Engineer: This site on a small heat shock protein-like chaperone from Halobacteria poses a mixed chemical problem: its strands offer backbone hydrogen bonds and hydrophobic side chains, with charged residues close by.

The target is: MSLSELRKSVGNALYRHVGRAHSQVQKHRSLPVDILENETTYQVVFDAPGVEPDDVQVRYLEGTVKIRINRFRQFRERYEMRFPGRGMELDGEADLPDDAIVDPDSGTATLTETGTLRIDIPKDSSVDDASDAETDELTVDE

The starting minibinder, our first reference, is: NPPRPLSLLPLLVRREDGEEEWVWQLFRSEEEREELARYMREKGQRRISEEELEEWLRRYRRR

The predicted pose of the binder on its target:
């Protein structure tokens, strides 16, 4: 193996390793998020590029909205992956304001064609009147 | 070009550590959402373990 061939082989391997490092950095960084509010609703807006609805799960616990994305690379016939730099497993997190009171059962979600995931969460001004769910919370009838 | 609303089903999911959290399960169609909702109604519960939810989704999406 000549010195020129050795240098090229090392360069290709380094290029691929840098691509893998980039995807790991993206996997560990939270997706950008905006939180908006009006009189009735909080709106949480995540960047979610290149996702289908099946790729996304939204979770809510104790004032925090989380998303998890498992997206896939499209197959590109006749191309070879040389730099796999895009993260395929992505996470996002949004803490609602400390004074937020919401109804987690009533959220809605919209995914735009430009790759924005918008989650609308209604404020809960009426739940105190619904204390008729009194004795048996463990059994919920449809 | 209007935004694409997602069919959504809120579930209480029990994690392996025993805590429960709300999961708004997203689906590409109302038919998919209704099939899981029907499954949950047939079991008489609104709660599901994380393992059971993930297994159901795998089975459904292999179609």
């Amino acid at each position: 193996m000549s010195l020129s061939e050795l240098r090229k082989s090392v360069g290709n391997a380094l290029y691929r390793h840098v691509g893998r490092a980039h995807s790991q950095v993206q996997k560990h960084r939270s997706l950008p998020v905006d939180i908006l509010e009006n009189e009735t609703t909080y709106q949480v807006v995540f960047d979610a590029p290149g996702v289908e609805p099946d790729d996304v799960q939204v979770r809510y616990l104790e004032g925090t909205v989380k998303i998890r994305i498992n997206r896939f690379r499209q197959f590109r016939e006749r191309y070879e992956m040389r730099f796999p730099g895009r993260g395929m497993e992505l996470d996002g997190e949004a803490d609602l304001p400390d004074d937020a009171i919401v109804d987690p059962d009533s959220g809605t979600a919209t995914l735009t064609e430009t790759g924005t995931l918008r989650i609308d969460i209604p404020k809960d001004s009426s739940v105190d009147d619904a204390s008729d769910a009194e004795t048996d919370e463990l059994t919920v009838d449809e | 070009n209007p935004p694409r609303p997602l069919s959504l089903l809120p579930l209480l999911v029990r994690r392996e550590d025993g805590e429960e959290e709300w999961v708004w399960q997203l689906f590409r169609s109302e038919e998919e959402r209704e099939e899981l909702a029907r499954y949950m109604r047939e079991k008489g519960q609104r709660r599901i373990s994380e393992e059971e939810l993930e297994e159901w989704l795998r089975r459904y999406r292999r179609r």

How do they meet?

Analyst: The binder's first strand pairs with target Ala109, and its second with target Val58 and Tyr60. All structures and outcomes here are computed, not measured.

Engineer: Binder Arg4 and Leu6 make backbone hydrogen bonds with target Leu111 and Ala109; binder Val23 and Gln25 lie by target Gln57. Is a variant with arginine 4 to proline, leucine 6 to tyrosine, valine 23 to isoleucine and glutamine 25 to glutamate stronger or weaker?

Analyst: Weaker, as predicted, with no reliable placement. Proline cannot donate a backbone hydrogen bond, which may contribute.

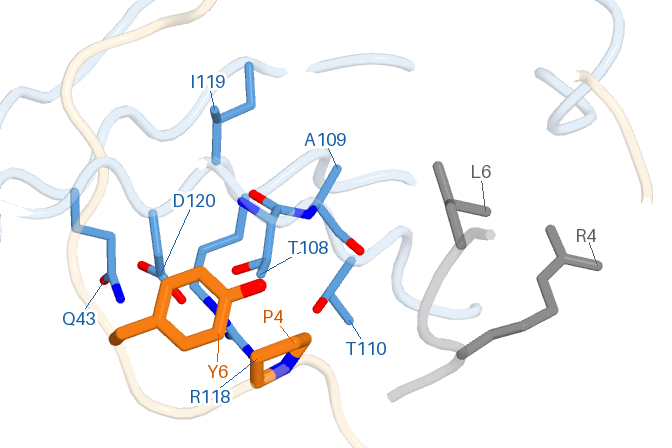
Leucine 6 to tyrosine and arginine 4 to proline, overlaid on the reference pose near target Ala109 and Thr110, with old side chains gray, new ones orange and target residues blue. These views use one predicted model apiece and draw its polar contacts as dashes; the discussion ignores those that don't recur across predictions.

Engineer: Binder Leu8 touches target Gly107 through Ala109, Glu19 grazes target Leu61, and Trp24 nestles against target Val58, Ile119 and Ile121. Up, down or flat after leucine 8 to valine, glutamate 19 to arginine and tryptophan 24 to phenylalanine?

Analyst: Predicted binding is up, making this the reference. Binder Phe24 keeps that packing and adds target Gly107, but gives up a hydrogen bond to target Pro104. The smaller ring may fit better.

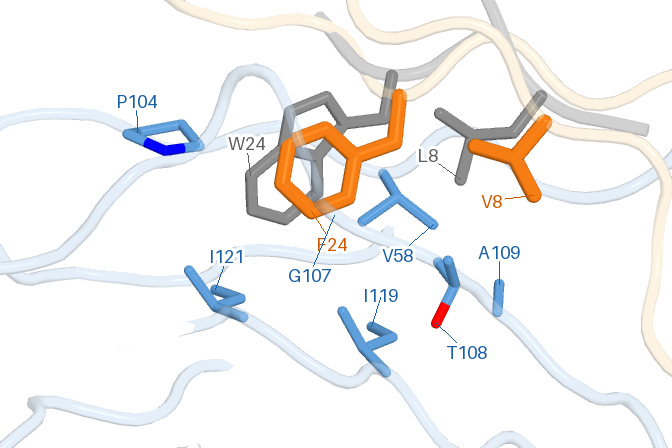
Tryptophan 24 to phenylalanine and leucine 8 to valine, near target Val58, Ala109 and Ile119.

Engineer: Binder Leu6 pairs with target Ala109, Pro10 touches target Asp105, Glu21 forms a salt bridge with target Arg59, and Phe27 brushes target Pro53. Do leucine 6 to glutamine, proline 10 to tyrosine, glutamate 21 to isoleucine and phenylalanine 27 to isoleucine compromise recognition?

Analyst: Yes, predicted recognition suffers badly, and the pose is uncertain. Removing the salt bridge is one plausible cause.

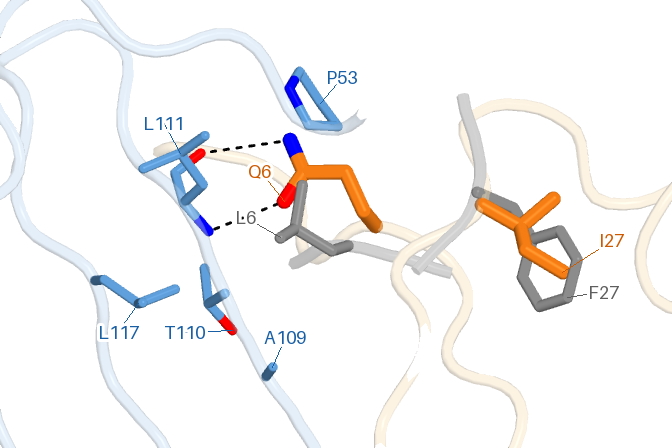
Leucine 6 to glutamine and phenylalanine 27 to isoleucine, near target Pro53 and Leu111.

Engineer: Binder Phe24 occupies the hydrophobic patch around target Val58. Would you call the lone reversal, phenylalanine 24 to tryptophan, stronger or weaker?

Analyst: Weaker, by prediction. The hydrogen bond to target Pro104 returns, but packing against target Tyr60 goes. Fit seems to matter more than that bond.

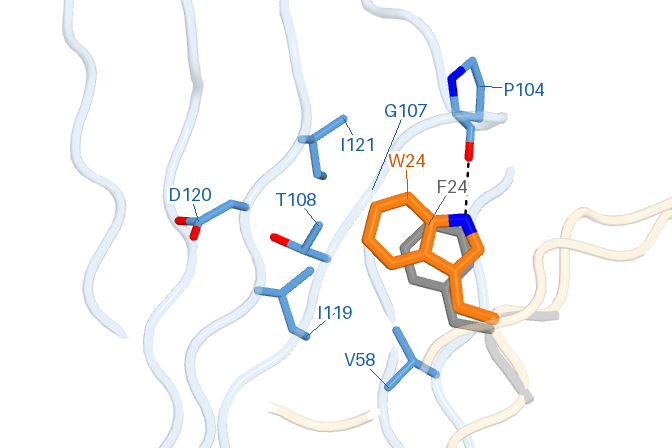
Phenylalanine 24 to tryptophan, among target Val58, Pro104 and Ile121.

Engineer: Binder Val8 touches target Thr108 and Ala109, Glu20 skims target Leu61, and the binder's Glu54 has no lasting contact. Rate valine 8 to phenylalanine, glutamate 20 to leucine and glutamate 54 to arginine.

Analyst: Most likely harmful to modelled binding, with no dependable pose. The ring may lack room among its present neighbours.

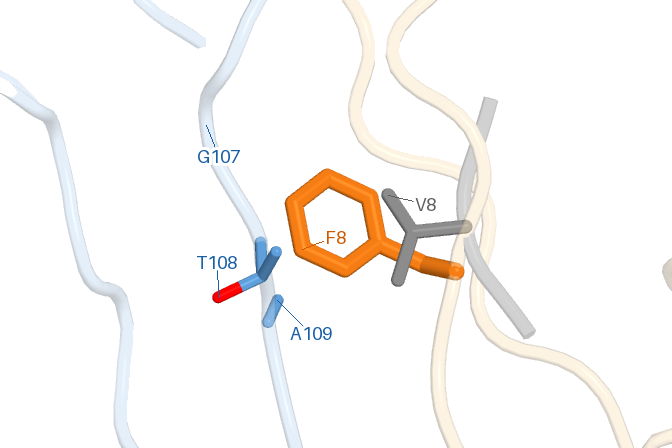
Valine 8 to phenylalanine, beside target Gly107, Thr108 and Ala109.

Engineer: Is glutamate 54 to arginine alone, in the binder's second helix, stronger or weaker?

Analyst: Neither; it is predicted to be about on par, so the reference stays. Arginine also makes no lasting contact, suggesting the previous loss involves the other substitutions.

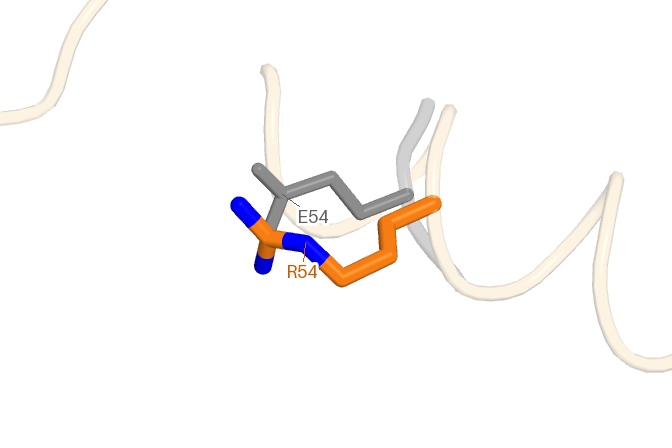
Glutamate 54 to arginine, with no target residue nearby.

Engineer: Binder Leu6 pairs with target Ala109, Pro10 and Trp22 touch target Asp105, and Leu26 meets target Val56. Up, down or flat after leucine 6 to valine, proline 10 to phenylalanine, tryptophan 22 to histidine and leucine 26 to methionine?

Analyst: Down, in the prediction. Binder His22 hydrogen-bonds to target Asp105, and the binder's Phe10 and Met26 broaden their packing, but its Val6 loses the backbone bond. Lost strand pairing may outweigh the added contacts.

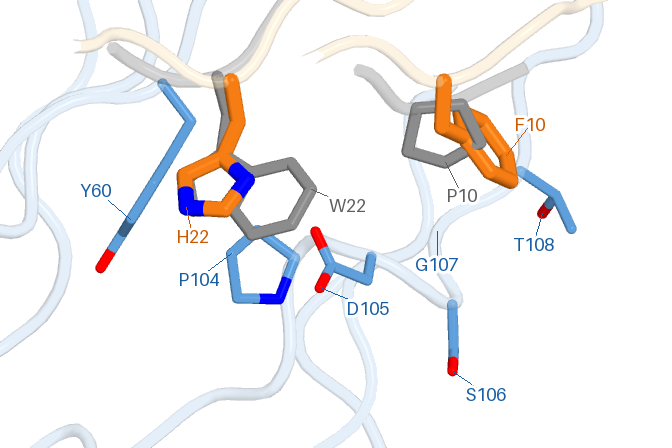
Tryptophan 22 to histidine and proline 10 to phenylalanine, near target Tyr60 and Asp105.

Engineer: Binder Leu6 and Val8 rest on target Ala109, Trp22 on target Tyr60, and Leu26 on target Val56. Do leucine 6 to alanine, valine 8 to phenylalanine, tryptophan 22 to valine and leucine 26 to tyrosine compromise recognition?

Analyst: No, predicted recognition improves, and this becomes the reference. The binder shifts: its Ala6 pairs with target Leu111, its Phe8 pairs with target Ala109 while covering Pro53 and Val56, and its Tyr26 meets target Pro53 and Asp54. Phe8 also appears in an earlier losing variant, so it may need the shifted pairing or smaller neighbours.

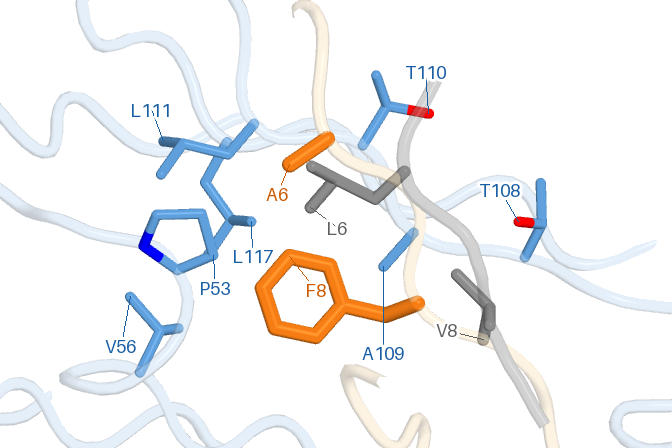
Valine 8 to phenylalanine and leucine 6 to alanine, near target Pro53, Val56 and Leu111.

Engineer: Binder Glu54 remains off the interface. Would glutamate 54 to arginine now be stronger or weaker?

Analyst: Neither; computed binding is comparable, probably because arginine also stays clear of the target. The reference stands.

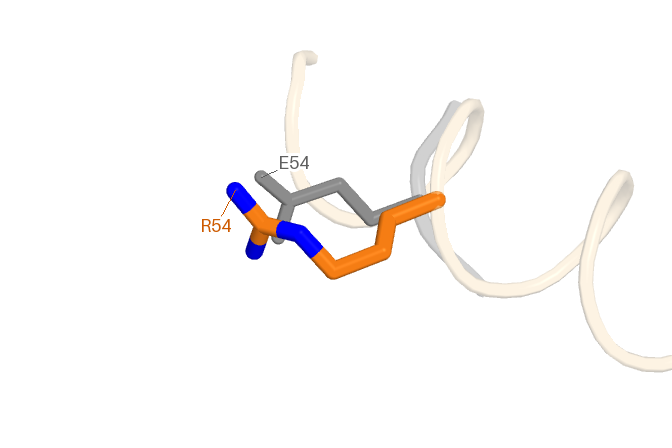
Glutamate 54 to arginine, with no target residue in range.

Engineer: Binder Phe8 covers target Pro53 and Val56, Leu12 touches target Asp105, Arg19 bridges to target Glu62, and Val22 meets target Pro104. Rate phenylalanine 8 to leucine, leucine 12 to phenylalanine, arginine 19 to glutamate and valine 22 to tryptophan.

Analyst: Most likely very harmful to predicted binding. The pose moves, binder Leu8 keeps only packing against target Ala109, and the salt bridge goes. Both strands probably lose anchorage, despite wider contact from binder Trp22.

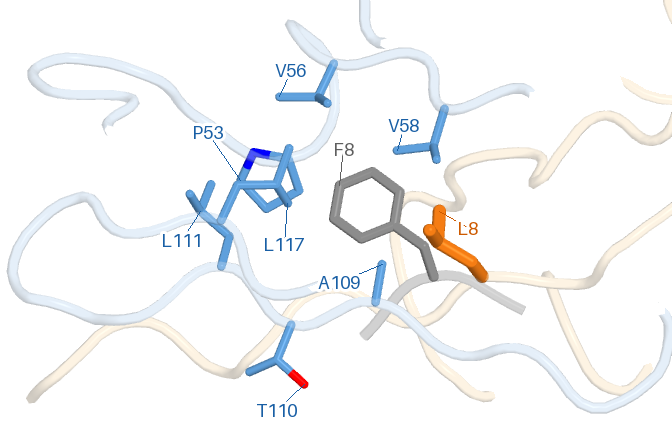
Phenylalanine 8 to leucine, near target Pro53, Val56 and Ala109.

Engineer: Binder Pro10 touches target Asp105 and Gly107, Glu21 bridges to target Arg59, and Tyr26 leans on target Pro53. Is the variant with proline 10 to serine, glutamate 21 to isoleucine and tyrosine 26 to isoleucine stronger or weaker?

Analyst: Far weaker in the model, without a trustworthy pose. Proline's rigidity, the salt bridge and the aromatic packing could each matter.

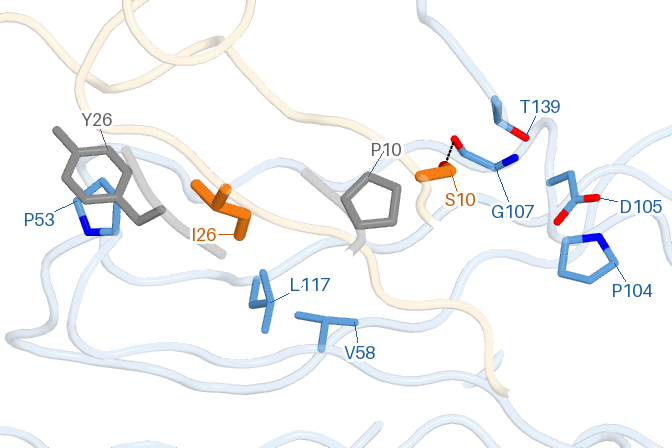
Proline 10 to serine and tyrosine 26 to isoleucine, near target Pro53 and Asp105.

Engineer: Binder Arg4 touches target Glu113, Arg19 engages target Leu61 and Glu62, and Arg61 grazes target Asp54. Up, down or flat after arginine 4 to lysine, arginine 19 to glycine and arginine 61 to alanine?

Analyst: Expected binding is down. None of the replacements holds a contact, suggesting that arginine's reach toward these acidic residues helps.

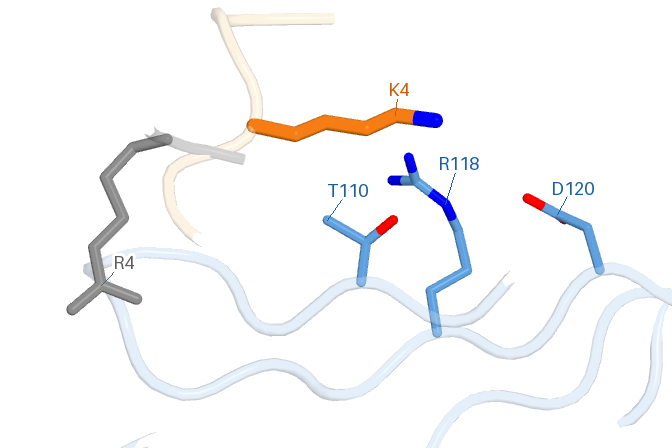
Arginine 4 to lysine, with the old binder overlaid on the new pose, near target Thr110, Arg118 and Asp120.

Engineer: Binder Leu9, in the first strand, scarcely reaches target Thr108. Does leucine 9 to tyrosine compromise recognition?

Analyst: No, modelled recognition improves, and the substitution joins the reference. Tyrosine has no persistent target contact, so the contacts do not explain the gain.

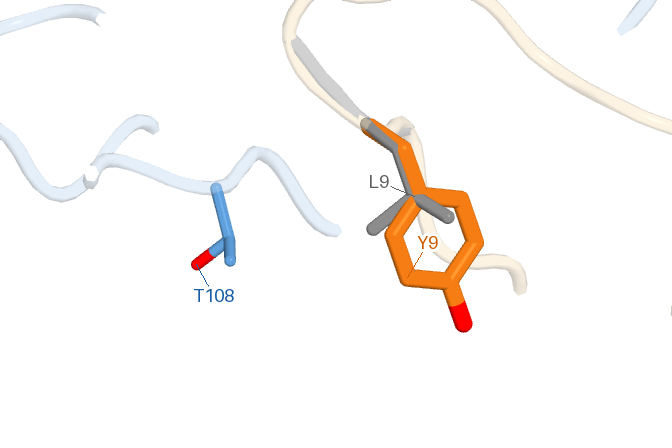
Leucine 9 to tyrosine, beside target Thr108.

Engineer: Binder Val22 pairs with target Tyr60 and touches target Pro104 and Asp105. Would you call valine 22 to aspartate stronger or weaker?

Analyst: Much weaker, by prediction, with no settled pose. Aspartate is a poor strand former and would put negative charge beside target Asp105; either could be responsible.

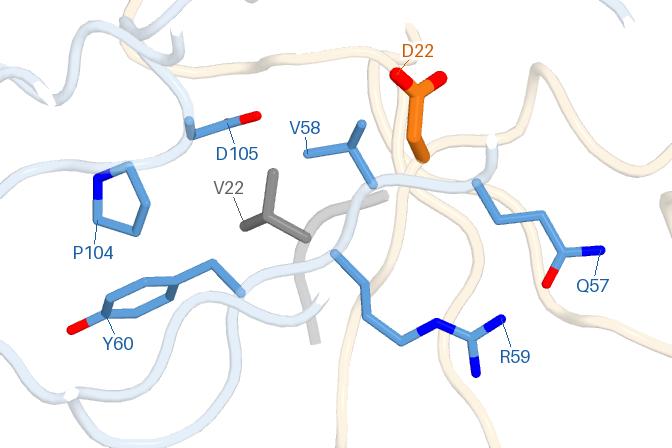
Valine 22 to aspartate, overlaid on the reference pose near target Tyr60, Pro104 and Asp105.

Engineer: Binder Arg19 and Glu21 bridge to target Glu62 and Arg59, while binder Arg46 has no steady partner. Rate arginine 19 to tryptophan, glutamate 21 to arginine and arginine 46 to alanine.

Analyst: Most likely very harmful to computed binding. Both bridges vanish, and binder Arg21 sits by target Arg59, where the like charges probably repel.

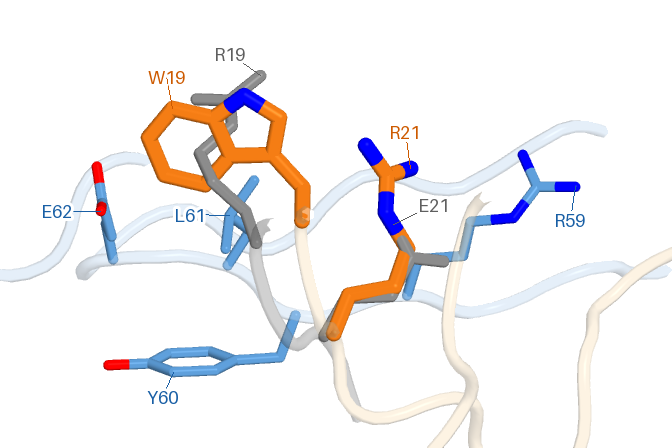
Glutamate 21 to arginine and arginine 19 to tryptophan, near target Arg59 and Glu62.

Engineer: Binder Pro5 touches target Thr110, Pro10 meets target Asp105 and Gly107, and Glu20 skims target Leu61. Is the variant with proline 5 to aspartate, proline 10 to lysine and glutamate 20 to alanine stronger or weaker?

Analyst: It is predicted to be far weaker, although binder Asp5 adds target Thr112 and binder Lys10 hydrogen-bonds to target Asp105's backbone. The contacts leave this unexplained; perhaps the prolines hold the chain in shape.

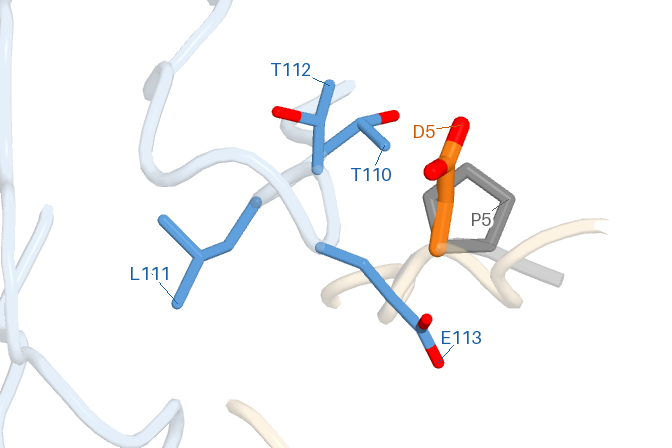
Proline 5 to aspartate, near target Thr110 and Thr112.

Engineer: Binder Glu20 still skims target Leu61, and binder Gln45, Arg47 and Glu54 lie off the interface. Up, down or flat after glutamate 20 to leucine, glutamine 45 to arginine, arginine 47 to valine and glutamate 54 to arginine?

Analyst: Up, in the prediction, giving a new reference. These positions gain no contacts that explain it. A less negative binder might suit this acidic target, though the substitution at 54 alone is neutral in earlier variants.

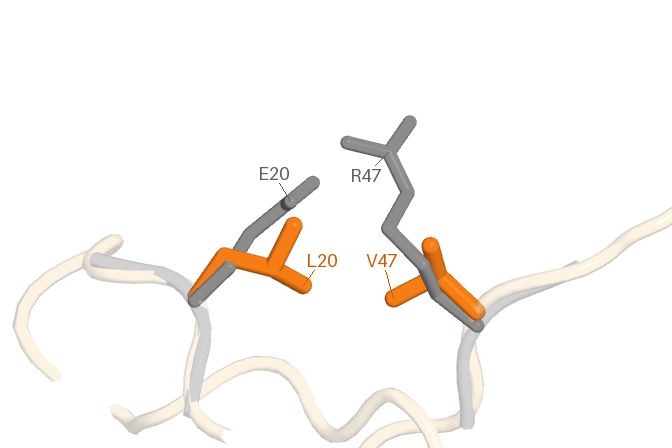
Glutamate 20 to leucine and arginine 47 to valine, with no target residue close enough to show.

Engineer: Which design is best overall?

Analyst: That one, with a confidently modelled interface and far better predicted binding than the start: NPPRPASFYPLLVRREDGRLEVVFQYFRSEEEREELARYMREKGRRVISEEELREWLRRYRRR

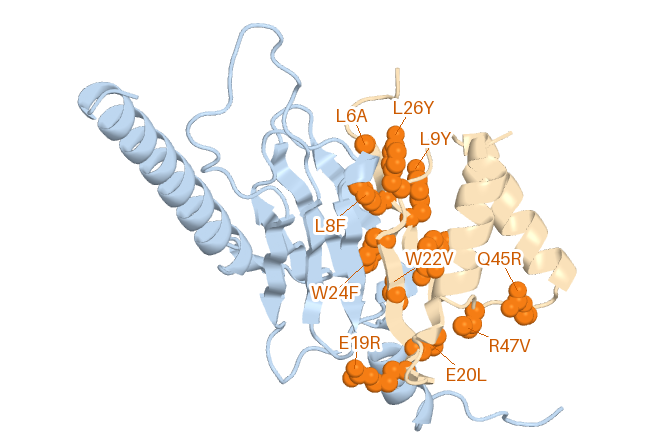
The final complex, with the target pale blue, the binder pale orange and side chains changed from the start as orange spheres.

Engineer: What does this target want from a binder?

Analyst: The predictions favor backbone pairing on both sides: binder positions 6 and 8 with target Leu111 and Ala109, and binder positions 22 and 24 with target Tyr60 and Val58. In the binder, phenylalanine is preferred to tryptophan at 24. Small Ala6, aromatic Phe8, nonpolar Val22 and aromatic Tyr26 are favored as a set, and Tyr9 helps for unclear reasons.

They also favor complementary charges, with binder Glu21 facing target Arg59 and binder Arg19 facing target Glu62. They disfavor aspartate at binder position 22 and, on evidence from grouped substitutions only, breaking those salt bridges or replacing binder Pro5 and Pro10.